Target, the HTH araC/xylS-type domain-containing protein from Nylescharonvirus (possibly one domain of it): MARHPEYDHDFILNVSIQNISKGKSGLEFYKDAGFYSYRSFQQYLRRKGTSLRKIKKSLKGENNGVNRK

Starting design, a 94-residue minibinder: SEEDREVDEIYEEIRRELVRKAEGKSEREKRRYQGILNLLAIARYFAKPVKNEEDRRFLRELFRKMRNASDEERFRLIREASRRIREIMRRASQ

Predicted structure:
């Protein structure tokens, strides 16, 4: 019954990482990740146990040689 | 390229249209629009690195059909194309 064929998490994460690395906010790139609203994008990430803030923090740790996520 | 720009333009047109149409709709109806957009975002993102001319033509024609289609036709088109879009994405990601 419940399935999420409309979402590809690897795609959404990859687009998010690329744009955050370029210094873009979620408000600027949520459209490229395939969401019609910023709120729906934030809700999706929350359901996956993450957020734009967590992804950004993970990339900062990567700049310091820490594992990325 | 000119053709890559066309795909980007069509994607943005459809996205803006779906945002406008989703205004005031139920969560279930919004989810239908979201489904179209997610698969089109994948198709748009991978259209540029696709080296296979048949796949590239398929993606470009899909966008052209989507541009002029009603909502119900868009749902049908994306449902029929979903397997091939995911295959193209998988190949491009290897």
């Amino acid at each position: 019954m419940a399935r999420h064929p409309e979402y590809d998490h690897d795609f959404i994460l990859n687009v998010s990482i690329q744009n955050i690395s370029k210094g873009k906010s979620g408000l600027e790139f949520y459209k490229d990740a395939g969401f019609y609203s910023y709120r729906s994008f934030q809700q999706y990430l929350r359901r996956k146990g993450t957020s734009l803030r967590k992804i950004k923090k993970s990339l900062k740790g990567e700049n310091n040689g820490v594992n990325r996520k | 390229s000119e053709e890559d720009r066309e795909v980007d333009e069509i994607y943005e047109e459809i996205r803006r249209e779906l945002v406008r149409k989703a205004e005031g709709k139920s969560e279930r109806e919004k989810r239908r629009y979201q489904g179209i957009l997610n698969l089109l975002a994948i198709a748009r993102y991978f259209a540029k690195p696709v080296k296979n001319e048949e796949d590239r033509r398929f993606l470009r024609e899909l966008f052209r059909k989507m541009r002029n289609a009603s909502d119900e036709e868009r749902f049908r088109l994306i449902r029929e194309a979903s397997r091939r879009i995911r295959e193209i994405m998988r190949r491009a990601s290897q």

The site combines the target's N-terminal loop around Y7, a helix carrying F11 and Q18, and the stretch from K31 to Y36, where another helix runs into a loop. The binder meets it mainly with helices 1 and 2. All structures here are computer models, and all outcomes are predictions drawn from them, not measurements.

## Trial 1: K30S and Q34R

Q: Could K30S with Q34R cost the binder some of its grip?

A: Yes, the predicted grip loosens. Both residues sit on binder helix 2. K30 rests on target Y36, while Q34 contacts target Y7, F35 and Y36 and hydrogen-bonds to the backbone of G34 and Y36. The variant has no reliable bound structure, and neither mutation can be singled out.

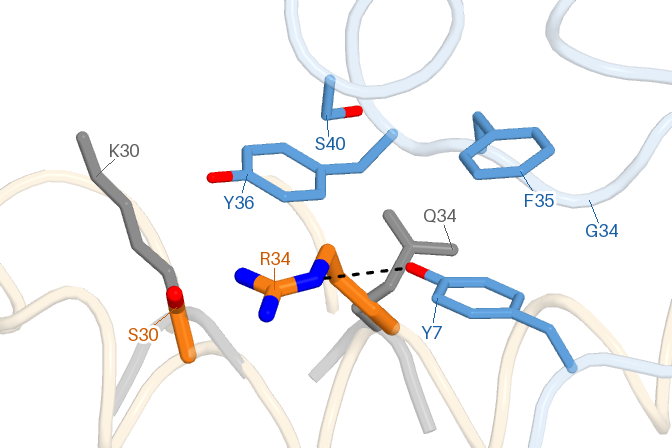
Q34R and K30S near target Y7, G34, F35 and Y36, with old side chains gray, new ones orange and target residues blue. In every panel, a dashed line is a polar contact in that particular model; the text goes by what most predictions agree on, which may be fewer bonds.

## Trial 2: R15H

Q: Does R15H improve, impair or maintain binding?

A: It likely improves it. On helix 1, arginine puts a positive charge beside the target's positive K31. Histidine, mostly neutral, keeps that contact, probably with less repulsion, and also meets target Y36 and hydrogen-bonds to the F35 backbone. R15H joins the best design so far.

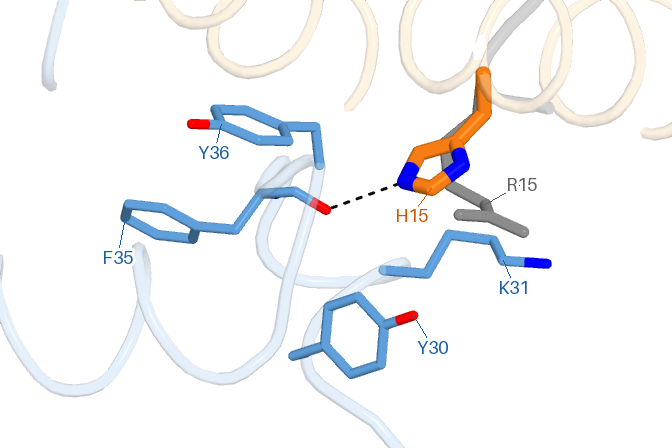
R15H beside target K31, F35 and Y36.

## Trial 3: L37N

Q: Would an L37N variant beat the best design so far?

A: Probably not; it is predicted to fall far short. Leucine on helix 2 lies against target G34 and Y36, and with asparagine no convincing complex emerges. A polar amide may be a poor cover for this patch.

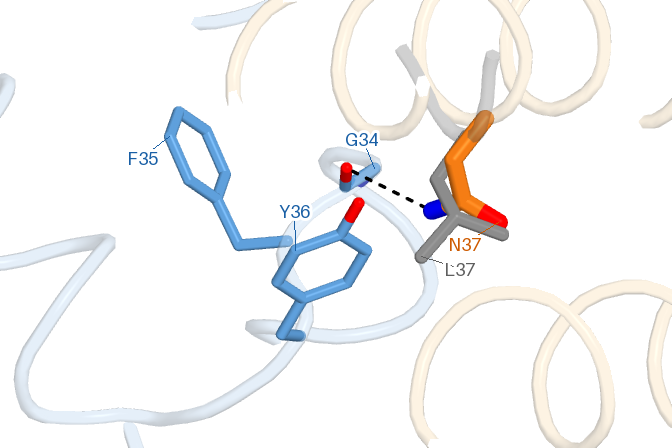
L37N by target G34, F35 and Y36.

## Trial 4: Q34R and M89L

Q: What's the binding outcome of Q34R with M89L?

A: A large predicted reduction. Binder Q34 normally bonds to the target loop, and M89 on helix 4 touches target D8. The variant's placement is too uncertain to read. Q34R, shared with trial 1, is a suspect but has not been isolated.

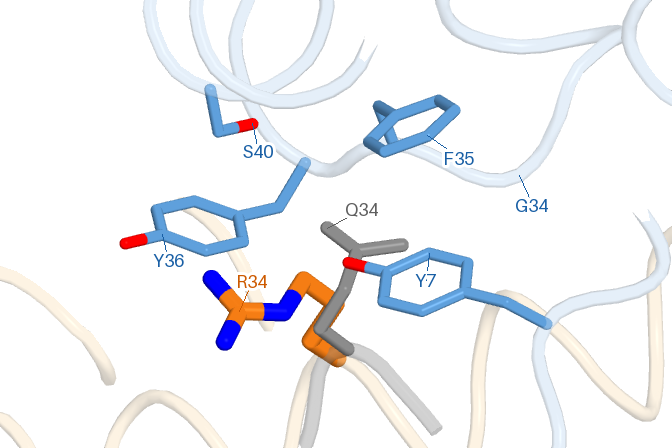
Q34R near target Y7, G34, F35 and Y36.

## Trial 5: Q34L and Y45F

Q: How does Q34L with Y45F compare with the best design so far?

A: It probably underperforms. L34 still touches target F35 and Y36 but loses Y7 and both backbone hydrogen bonds. F45, on helix 2, lies against target F11, V15 and Q18 but lacks the hydroxyl that bonded to Q18. Either mutation could be responsible.

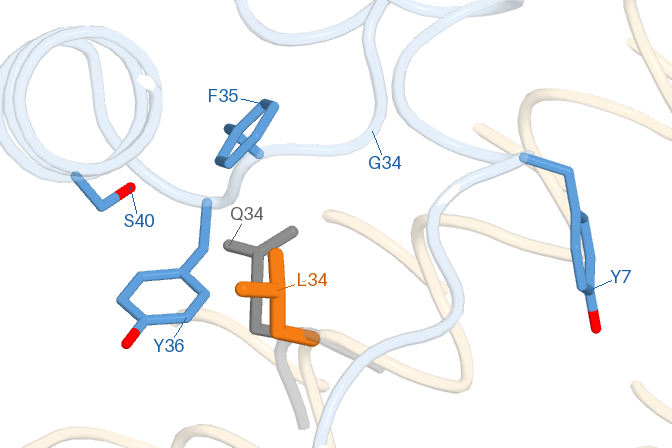
Q34L near target Y7, F35 and Y36.

## Trial 6: R44L

Q: What would you expect R44L to do to binding strength?

A: Probably weaken it. R44 on helix 2 forms a salt bridge with target D32. Leucine, shorter and uncharged, finds no lasting partner, so the lost charge pair is the likely cause.

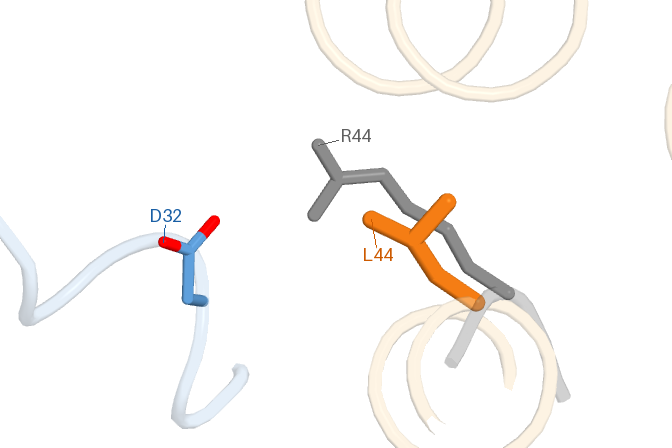
R44L opposite target D32.

## Trial 7: A41I

Q: Could A41I loosen the binder's grip?

A: Yes, the predicted grip loosens sharply. Alanine's methyl group on helix 2 sits against target F11, and with isoleucine the binder has no dependable placement. There is probably too little room for a branched side chain.

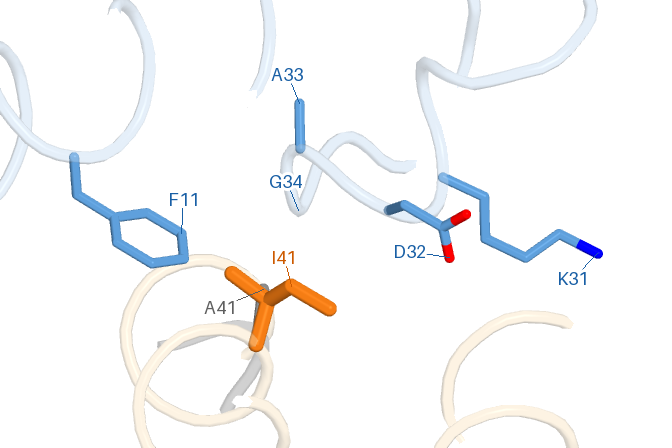
A41I near target F11, A33 and G34.

## Trial 8: L18I

Q: Is L18I likely to improve, impair or maintain binding?

A: It likely improves it. Leucine on helix 1 has no consistent target contact, and isoleucine only grazes target Y36. Binder R31 also gains a contact with target H4, but these small changes don't clearly explain the result. L18I is carried forward with R15H.

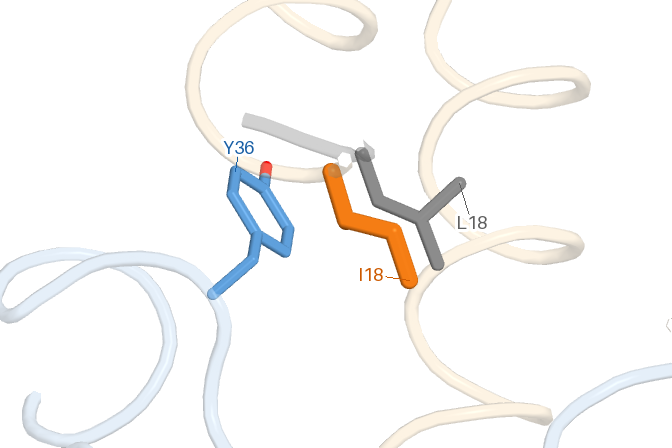
L18I near target Y36.

## Trial 9: L37A

Q: If built, would L37A beat the best design so far?

A: Probably not; it should fall well short. Leucine contacts target G34 and Y36, while alanine contacts F35 and Y36 with much less surface to bury. Together with L37N, this suggests the position needs nonpolar bulk.

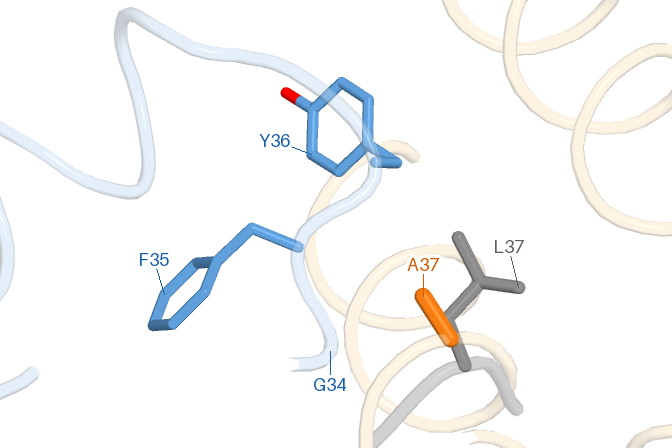
L37A by target G34, F35 and Y36.

## Trial 10: K30P

Q: What's the binding outcome of K30P?

A: No meaningful predicted shift. Proline rests on target Y36 as lysine does, so the charge seems dispensable. Binder R31 loses touch with target H4 at no evident cost. The design keeps K30.

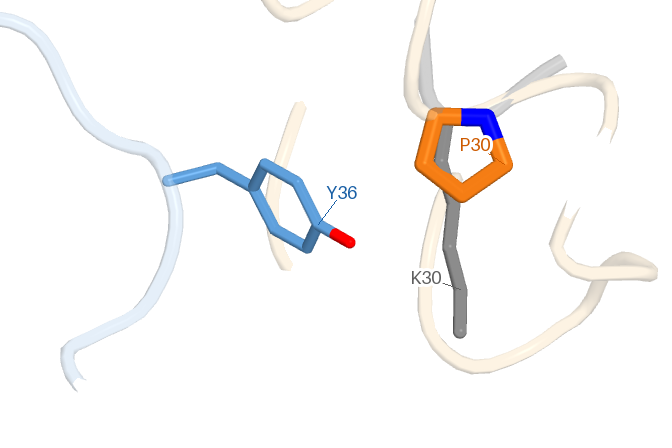
K30P beside target Y36.

## Trial 11: R32W and L37N

Q: How does R32W with L37N measure up to the best design so far?

A: It probably underperforms by a wide margin. On helix 2, R32 has no regular partner, whereas tryptophan reaches target R3, H4 and P5. N37 hydrogen-bonds to the target's G34 backbone but gives up Y36. Since L37N fares badly alone, it is the likelier cause, and the new contacts don't rescue it.

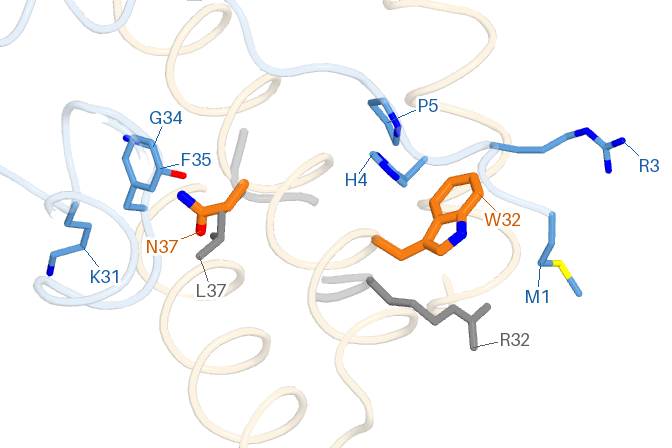
L37N and R32W with target R3, H4, P5 and G34.

## Trial 12: Q34A

Q: What, if anything, should Q34A do to binding strength?

A: Probably nothing. Alanine touches target P5 and Y36 but drops glutamine's Y7 and F35 contacts and both backbone hydrogen bonds. Those bonds appear less essential than they look, though a new salt bridge from binder R86 to target E6 may compensate. Q34 stays.

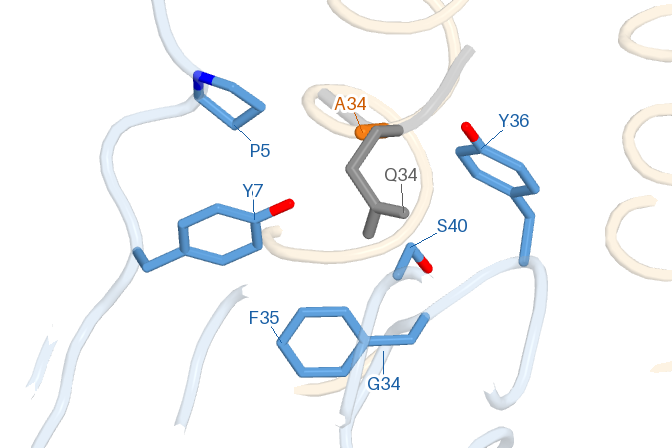
Q34A near target P5, Y7 and Y36.

## Trial 13: Q34G and I42Q

Q: Could Q34G with I42Q cost the binder some grip?

A: No, the predicted grip stays about as before. Glycine only brushes target Y7, G34 and Y36. Q42, on helix 2, keeps isoleucine's contacts with target D8 and F11 and adds a hydrogen bond to the E6 backbone. The two effects may offset each other, and neither mutation is kept.

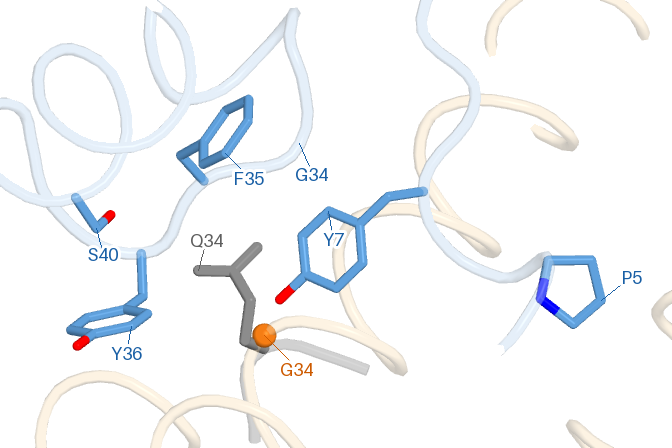
Q34G near target Y7, G34 and Y36.

## Trial 14: K30R and Y45F

Q: Does K30R with Y45F improve, impair or maintain binding?

A: It likely maintains it. R30 takes over lysine's contact with target Y36. F45 stays against target F11, V15 and Q18 while losing hydrogen bonds to N14 and Q18. The ring seems to matter more than the hydroxyl, which hints that Q34L was the problem in trial 5. The pair is not kept.

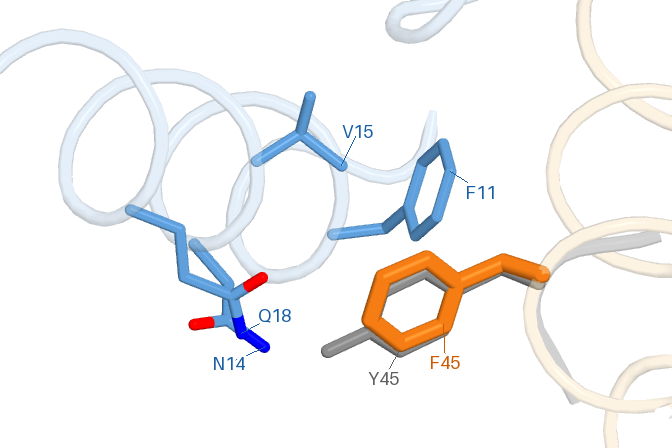
Y45F against target F11, N14, V15 and Q18.

## Trial 15: M89R

Q: Would an M89R variant beat the best design so far?

A: Probably not; they should be about even. Methionine contacts target D8, whereas arginine only skims D10 and F11, forming no salt bridge despite the nearby acids. This helix 4 position looks peripheral, and M89 remains.

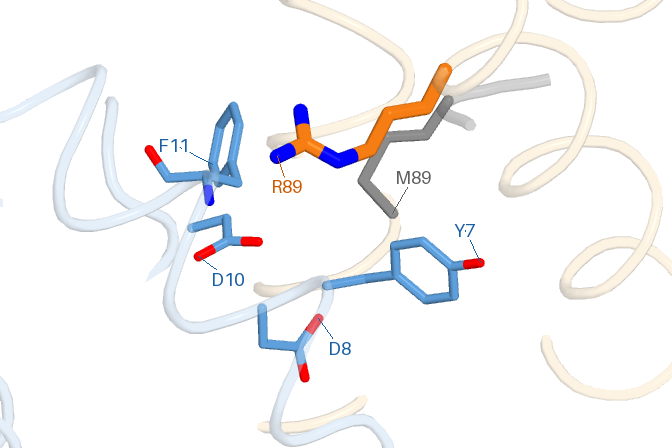
M89R near target D8, D10 and F11.

## Trial 16: E12W

Q: What's the binding outcome of E12W?

A: A predicted reduction. E12 on helix 1 makes a salt bridge with target K31. Tryptophan lies against target K31 and D32, but its ring is apparently a poor trade for a complementary charge.

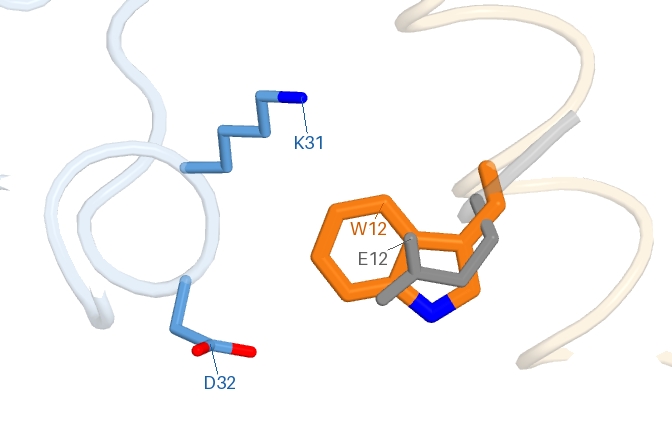
E12W by target K31 and D32.

## Trial 17: R44I

Q: How does R44I compare with the best design so far?

A: It probably underperforms by a lot. Like leucine, isoleucine gives up the salt bridge to target D32 and makes no stable contact in its place. Both results point to a need for the charge pair.

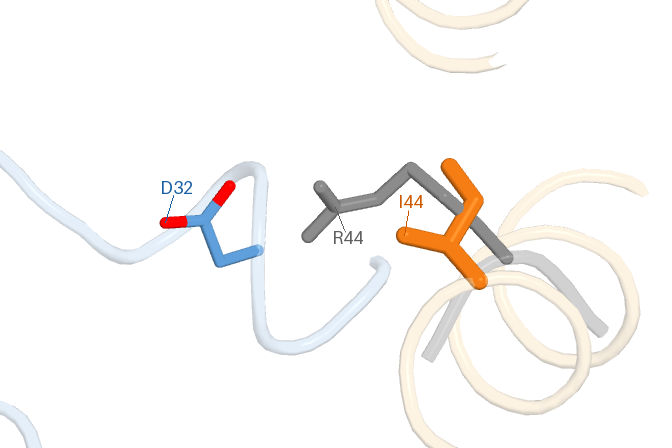
R44I opposite target D32.

## Trial 18: Q34R

Q: What would you expect Q34R alone to do to binding strength?

A: Probably weaken it greatly. Arginine touches target Y7 and Y36 but loses F35 and the backbone hydrogen bonds. Alanine loses those too without harm, so the likelier trouble is fitting a long, charged side chain against this loop. That may also account for trials 1 and 4.

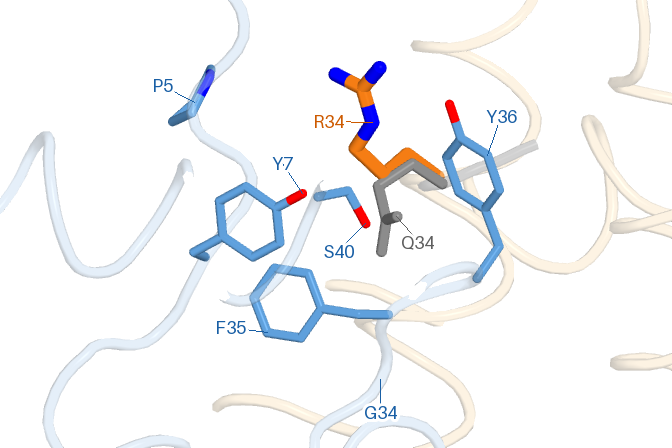
Q34R beside target Y7, F35 and Y36.

## Trial 19: V19A and N38H

Q: Could V19A with N38H cost the binder some of its grip?

A: No, the predicted grip tightens. On helix 1, alanine retains only a trace of valine's contact with target Y36. On helix 2, histidine keeps asparagine's contact with target Y7, adds D8 and I12, and hydrogen-bonds to the D8 backbone. That wider reach is a plausible cause, but neither mutation is tested alone. Both are kept.

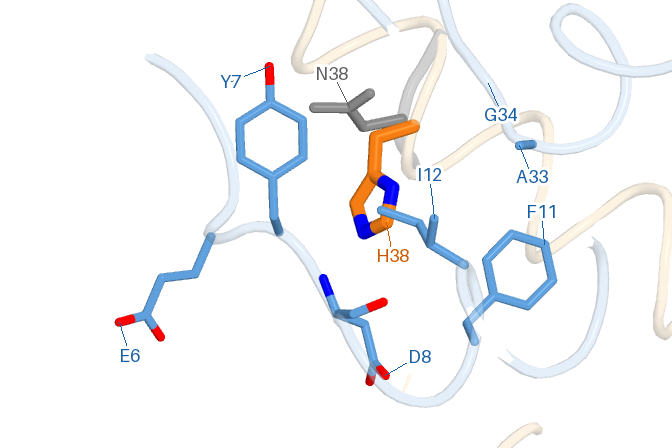
N38H among target Y7, D8 and I12.

## What this target wants

The best design overall carries R15H, L18I, V19A and N38H. It is predicted to bind far better than the start, with a confidently modeled interface.

Final design: SEEDREVDEIYEEIHREIARKAEGKSEREKRRYQGILHLLAIARYFAKPVKNEEDRRFLRELFRKMRNASDEERFRLIREASRRIREIMRRASQ

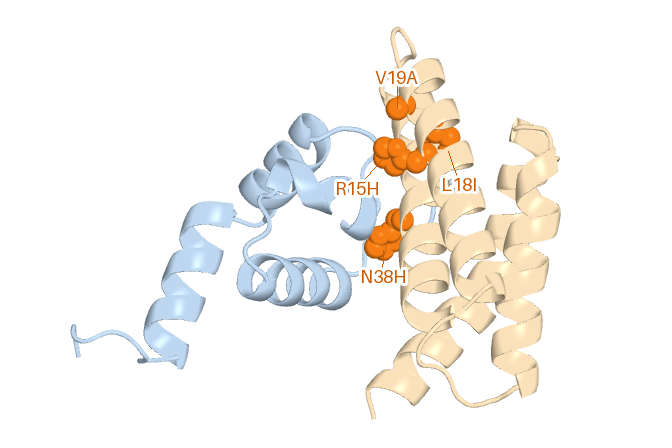
The final complex, with the target pale blue, the binder pale orange and side chains that differ from the start as orange spheres.

Binder helix 2 carries most of the interface. The predictions favor leucine's nonpolar bulk at 37 against target Y36, a small alanine at 41 against target F11, and arginine at 44 for target D32. Binder position 45 works with either aromatic ring tried. Histidine at 38 reaches the target's N-terminal loop and is favored together with alanine at 19.

On helix 1, they favor glutamate at 12 and histidine over arginine at 15, both facing the target's positive K31, plus isoleucine at 18. Binder positions 30 and 89 look tolerant, and 34 accepts glutamine or something small.

The predictions argue against arginine, and possibly leucine, at binder position 34, a small or polar residue at 37, extra bulk at 41, and trading the salt bridges at 12 or 44 for hydrophobic side chains.